Client: The target is an HTH hxlR-type domain-containing protein: MRPAMVHSEQGCQQYQHAIELIGKRWTGLVIMVLLDGPQRFSAIAEQLGGVSDRMLSERLKELESEGMIERRVYAETPVRIEYRLTPKGAALAPVIEAVQQWSRAWPQEEYAEPQEEAA

The starting design is a 75-residue minibinder: GLTPKEKRFFRAFLEVIEALGIDDDEDDDYGLFQLVEAKYRADNEDDDESSAELMDRFYALRDLKREYGKERLLQ

Backbone model:
Amino acid sequence: MRPAMVHSEQGCQQYQHAIELIGKRWTGLVIMVLLDGPQRFSAIAEQLGGVSDRMLSERLKELESEGMIERRVYAETPVRIEYRLTPKGAALAPVIEAVQQWSRAWPQEEYAEPQEEAA
Amino acid sequence: GLTPKEKRFFRAFLEVIEALGIDDDEDDDYGLFQLVEAKYRADNEDDDESSAELMDRFYALRDLKREYGKERLLQ
Repeated sequence: MRPAMVHSEQGCQQYQHAIELIGKRWTGLVIMVLLDGPQRFSAIAEQLGGVSDRMLSERLKELESEGMIERRVYAETPVRIEYRLTPKGAALAPVIEAVQQWSRAWPQEEYAEPQEEAA
Repeated sequence: GLTPKEKRFFRAFLEVIEALGIDDDEDDDYGLFQLVEAKYRADNEDDDESSAELMDRFYALRDLKREYGKERLLQ
């Protein structure tokens, strides 16, 4: 099967939208966290480490409106809430992984982790 | 049913939306959360839960309220 060449106004707009969505700060990292399974807000915040609650709330709202994640509430005692990838969101896994592979192959010097000395 | 802490948080939520005369479908979810958090912490000074943990409770209770109604949740 040959890939169709997508060089239409619609195809360009779809590509641009996708790039702008996944290129926002924290979006790719949220998706990566959720690839390991459903997580509550506090667990996502802890795993990202540097995101403010406001920013994480905004990213999750965006991803939900795009159909990439869904929030599920469970009427348990205590109540429980989880975010999870939809099939559409999970389909981004290869894209996120490719970005990771590329970034590891071509690291930015300013983000390199300091070499730790033995204590 | 809700735990005692969840009921106290939910009561703070209801007080805020009533005082502002708003519905829980407010576009500024985080702004509403901040008001509910401030009210809750003022009434529960011993609670040391993080804001992120309270965000979990906020979203859960808001979604359950939309689904079941406030009176069922307070039983």

Where do they meet?

Consultant: The target offers a hydrophobic stretch, including F41, V73, P78, V79 and I81, alongside charged R40, D53, R54, K61 and R71. The binder covers it mainly with helix 3, while helix 1 reaches target P78 and V79, and helix 2 meets target D53 and R54. All structures and effects here come from computation, not experiment.

Client: The first design combines Y30Q and L61F. Binder Y30 rests against target D53 and R54, and binder L61 against target V79. Is it expected to bind less well than the start?

Consultant: Yes, far weaker binding is predicted, with no reliable bound arrangement. Losing the tyrosine ring or crowding target V79 could be responsible, but the two mutations cannot be separated.

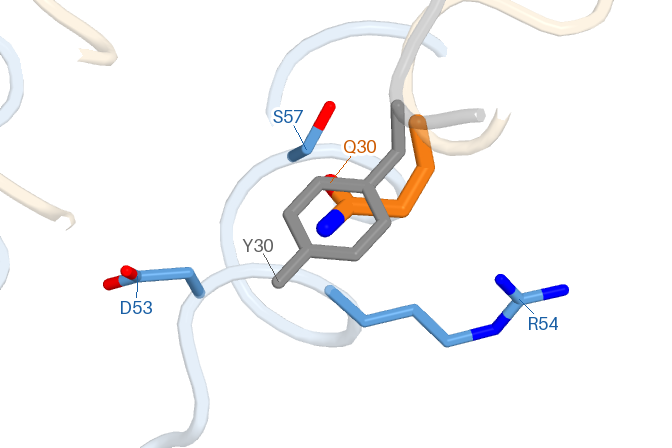
Y30Q near target D53, R54 and S57, with the old side chain gray, the new one orange and target residues blue. Throughout, dashed lines are the polar contacts of just the one model drawn; some don't hold up in repeat predictions, and the text doesn't count them.

Client: Binder R62, in helix 3, sits near the similarly charged target R71. Is R62M tolerated without loss of predicted affinity?

Consultant: No, predicted affinity falls sharply, and no convincing complex emerges. Removing an apparent repulsion sounds helpful, so the contacts don't explain this.

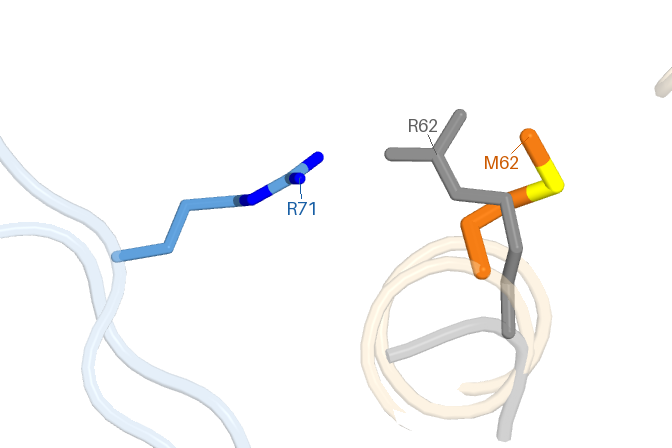
R62M beside target R71.

Client: Binder Q34 hydrogen-bonds to target R54. Binder D56 forms a salt bridge with target R40 and hydrogen-bonds to the target's F41 and S42 backbone and S42 side chain. How does Q34A with D56E look for binding?

Consultant: Poor; modelled binding deteriorates greatly, leaving the binder's placement uncertain. Glutamate may be too long for the aspartate's network, though Q34A could also contribute.

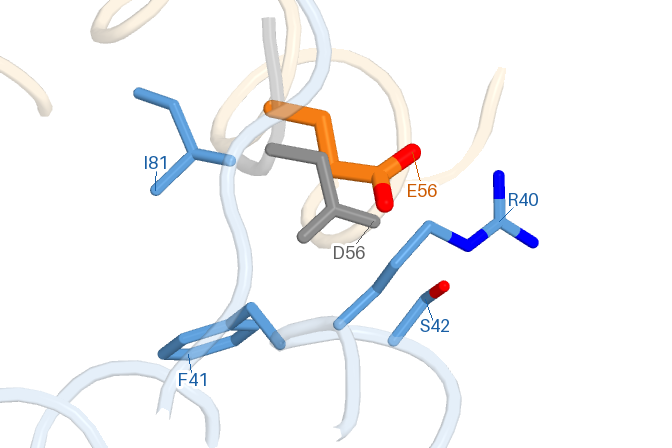
D56E among target R40, F41, S42 and I81.

Client: Binder R57, in helix 3, has no stable target contact. Evaluate R57L against the running best, still the starting design.

Consultant: It probably outperforms the reference, and becomes the running best. The leucine only grazes target V79. It may suit that hydrophobic edge, or help by removing positive charge near an arginine-rich site.

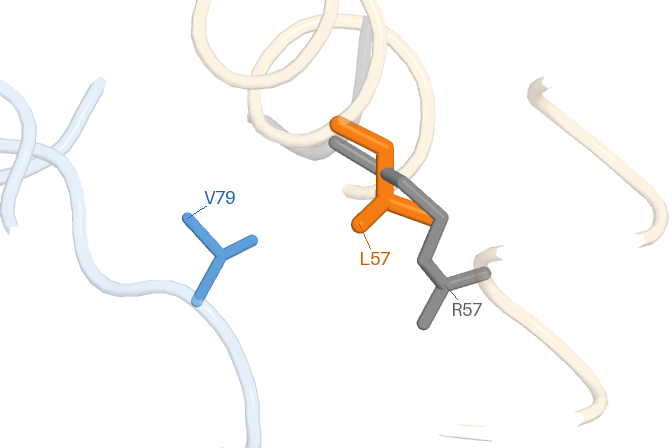
R57L beside target V79.

Client: Binder Y59, in helix 3, hydrogen-bonds to target S57 and leans on target R71. Should Y59I be considered a gain-of-binding variant?

Consultant: No, it is predicted to be neutral and isn't kept. Isoleucine nestles against target F41, R71 and I81, but the hydrogen bond goes, as does binder D56's packing against target F41. These changes may cancel.

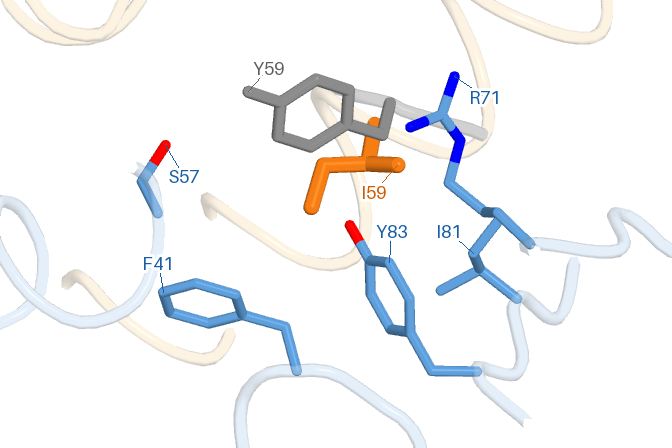
Y59I among target F41, S57, R71, I81 and Y83.

Client: Binder D29, in helix 2, just brushes target K61. Is D29P expected to bind less well than the running best?

Consultant: Yes, weaker binding is predicted, although proline meets target F41 and D53. Its rigid backbone may distort the helix, or the lost negative charge may matter.

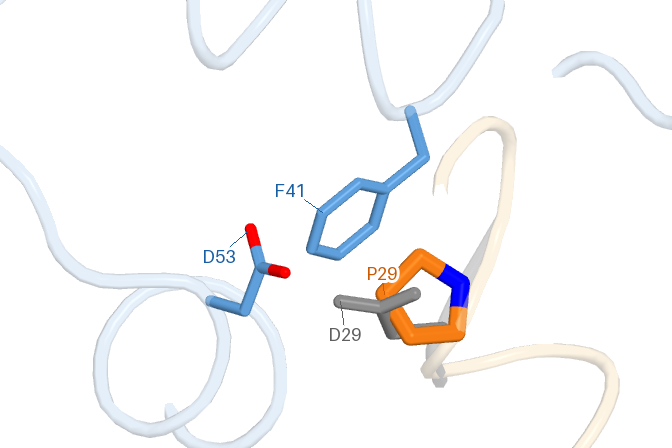
D29P near target F41 and D53, with the old binder overlaid on the new pose.

Client: Binder A52, in helix 3, fits against target F41 and S42, and its backbone hydrogen-bonds to target D53. Is A52Y tolerated?

Consultant: No, a large loss of affinity is predicted, and the binder finds no dependable position. The space probably cannot hold an aromatic ring.

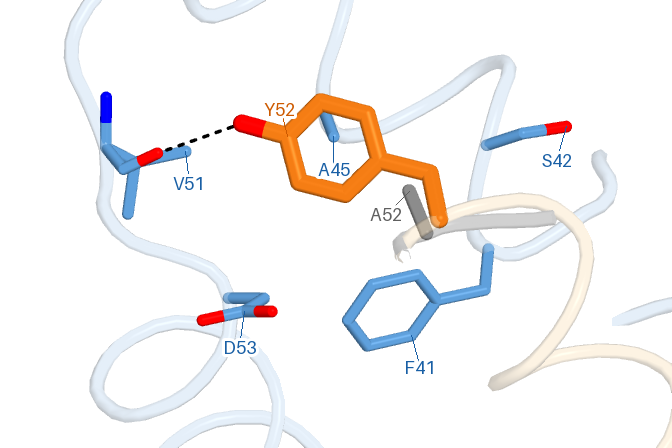
A52Y among target F41, S42, A45, V51 and D53.

Client: Binder L35, in helix 2, makes no lasting target contact, while Y59 still meets target S57 and R71. How does L35A with Y59I look?

Consultant: Promising: computed binding improves, and both mutations carry forward. Isoleucine again contacts target F41, R71 and I81, while binder D56 loses contact with target I81. Since Y59I alone is neutral, L35A seems to matter, by itself or in combination. Alanine also lacks steady target contact, so it may alter how the helices settle together.

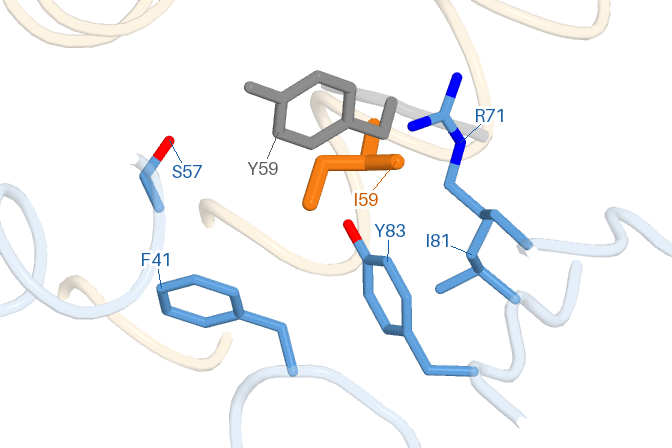
Y59I with target F41, S57, R71, I81 and Y83.

Client: In this running best, binder Q34 in helix 2 has no steady partner, and E67 in helix 3 skims target V73. Evaluate Q34E with E67I.

Consultant: This design probably outperforms the running best, and replaces it. Binder E34 forms a salt bridge with target R54, I67 lightly touches target V73, and binder L61 gains packing against target V79. Charge pairing is a plausible reason, but neither mutation is isolated.

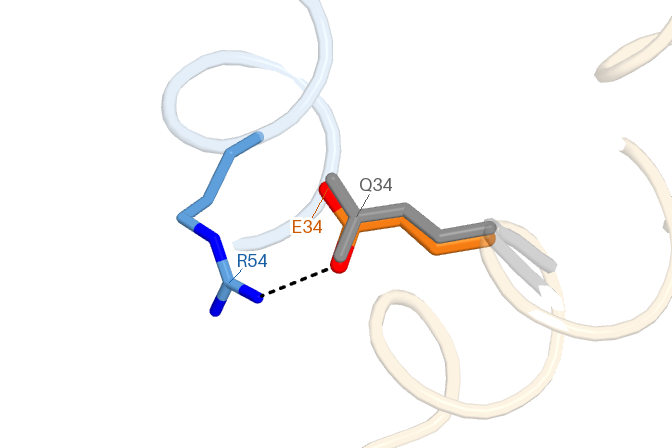
Q34E beside target R54.

Client: Binder I17, in helix 1, has no regular target contact, and S51, in helix 3, grazes target D53. Does I17L with S51N count as a predicted gain of binding?

Consultant: No, the prediction is neutral, so neither stays. Leucine gains no contact and asparagine still only grazes target D53.

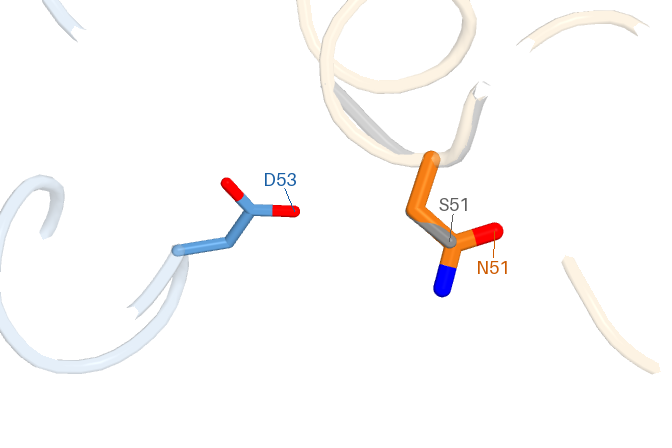
S51N beside target D53.

Client: Binder I67 lightly touches target V73. Is I67K predicted to bind less well than the running best?

Consultant: Yes, binding is expected to weaken. Lysine holds no target contact, although binder E26 gains a backbone hydrogen bond to target K61. A nonpolar side chain may suit target V73 better, and extra positive charge may be unwelcome around target R71.

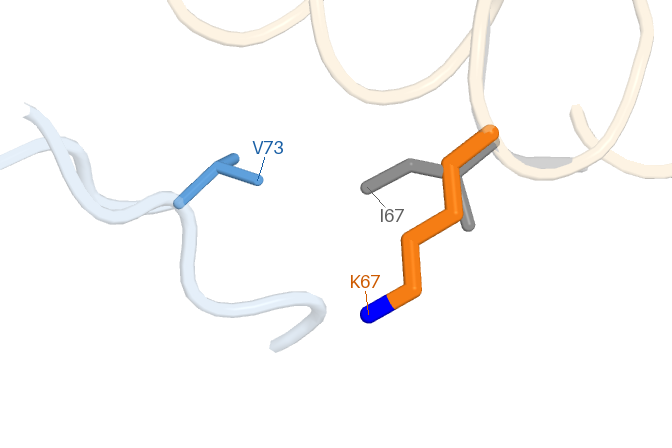
I67K beside target V73.

Client: Binder G31, in helix 2, lacks a stable target contact, and S51 brushes target D53. Is G31Q with S51N tolerated?

Consultant: Yes, with predicted affinity about unchanged, so the running best stands. Glutamine finds no partner, and asparagine's contact remains marginal.

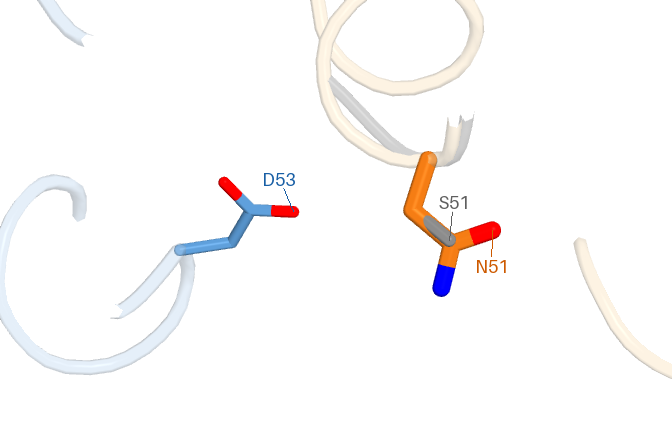
S51N near target D53.

Client: Binder E71, in helix 4, doesn't engage the target. How does E71D look?

Consultant: Unremarkable, with modelled binding much the same, and it isn't adopted. Aspartate keeps the charge and likewise stays off the interface.

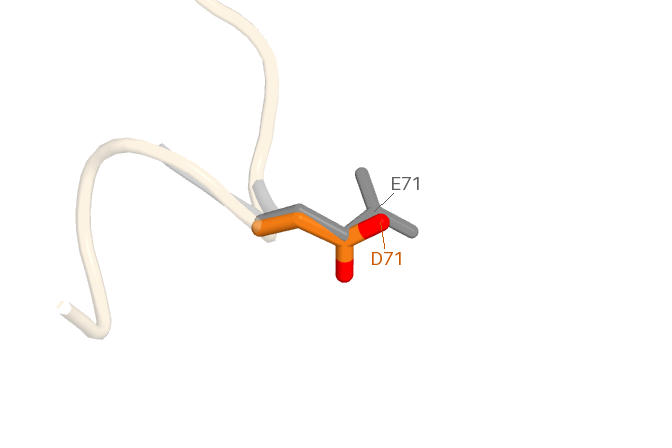
E71D, with no target residue close enough to draw.

Client: Binder D56 still pairs with target R40 and hydrogen-bonds to target F41 and S42. Evaluate D56N.

Consultant: It probably underperforms the running best by a wide margin. Asparagine keeps the hydrogen bonds but loses the salt bridge, and binder L61 loses its packing against target V79. Binder E53 picks up target R40 and S42 without rescuing the design. Because asparagine is about aspartate's size, the negative charge at this spot appears crucial.

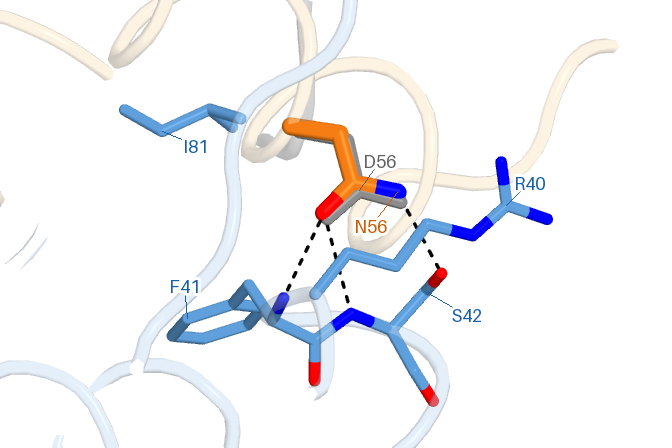
D56N among target R40, F41, S42 and I81.

Client: Neither I17 nor G31 of the binder has a steady target partner. Should I17L with G31Q be considered a gain-of-binding variant?

Consultant: No, computed binding is about level, and neither is retained. The new side chains make no lasting target contact either, which may be why.

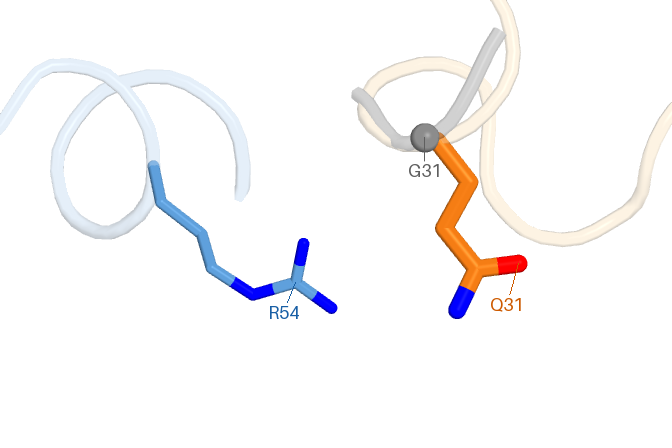
G31Q near target R54.

Client: Binder S51 makes faint contact with target D53. Is S51N alone expected to bind less well than the running best?

Consultant: No, comparable binding is predicted, and serine stays. Asparagine's contact is just as faint, suggesting a peripheral position.

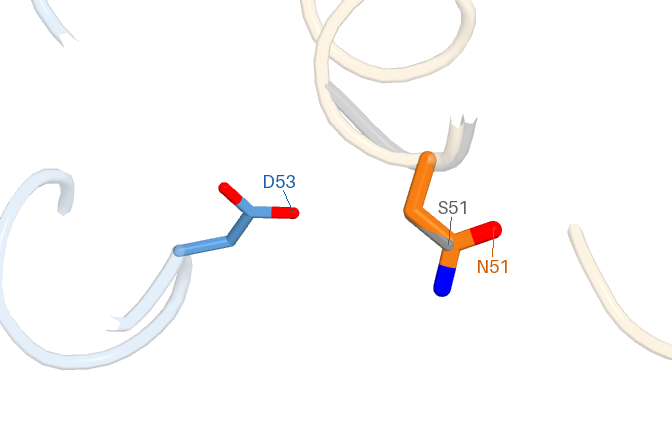
S51N alongside target D53.

Client: Binder G31 and loop residue D48 both lack persistent target contacts. Is G31Q with D48T tolerated?

Consultant: Yes, expected affinity is essentially unchanged, and the running best holds. Glutamine just reaches target R54 and threonine finds no partner, apparently too little to matter.

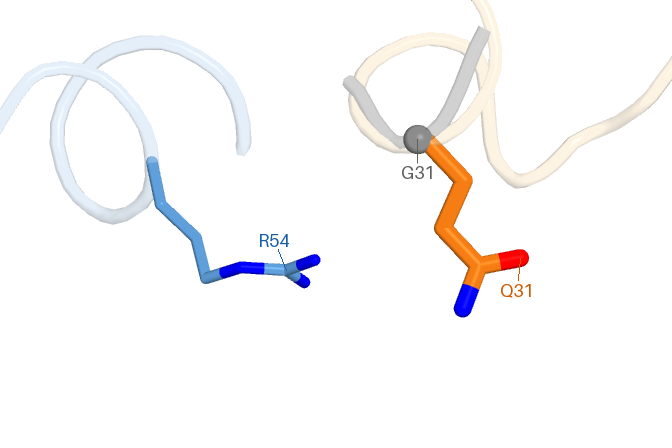
G31Q beside target R54.

Client: In helix 3, binder A52 lies against target F41 and S42, and binder A60 against target V79 and I81. How does A52S with A60M look?

Consultant: Poor; predicted binding deteriorates severely, with no trustworthy bound structure. Both alanines probably occupy tight spaces, but serine's polarity, methionine's bulk or both could be at fault.

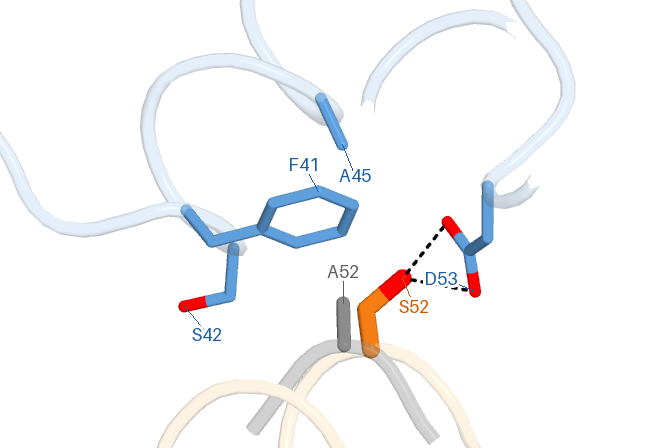
A52S among target F41, S42, A45 and D53.

Client: Which design is best overall?

Consultant: The one carrying Q34E, L35A, R57L, Y59I and E67I. It has a confidently modelled interface and is predicted to bind far better than the start: GLTPKEKRFFRAFLEVIEALGIDDDEDDDYGLFEAVEAKYRADNEDDDESSAELMDLFIALRDLKRIYGKERLLQ

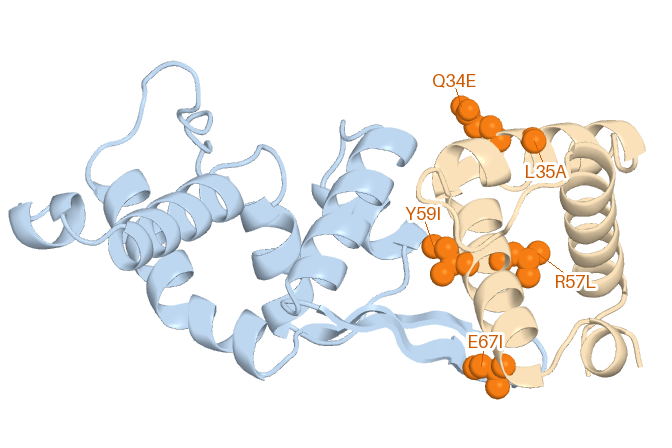
The final complex, with the target pale blue, the binder pale orange and side chains that differ from the start as orange spheres.

Client: What does this target want from a binder?

Consultant: The predictions favor a closely fitting helix 3 anchored by aspartate at binder position 56, which pairs with target R40 and hydrogen-bonds to target F41 and S42. They favor small alanines at binder positions 52 and 60, though the evidence for 60 comes from a double mutation. Around these, binder M55, I59, L61 and L64 cover the hydrophobic stretch, with tyrosine comparable at 59 in a direct comparison. Nonpolar residues suit the margins at 57 and 67, and alanine at 35 seems to help indirectly.

The favored design also sets acidic side chains against arginines: binder E34 with target R54, and binder D63 with target R71. It keeps binder E6 against target P78 and V79, and binder Y30 against target D53 and R54.

On the binder, the predictions argue against neutralizing D56, and less clearly against lengthening it. They also disfavor bulk at 52, proline at 29, lysine at 67 and methionine in place of R62, however awkward that arginine's charge looks.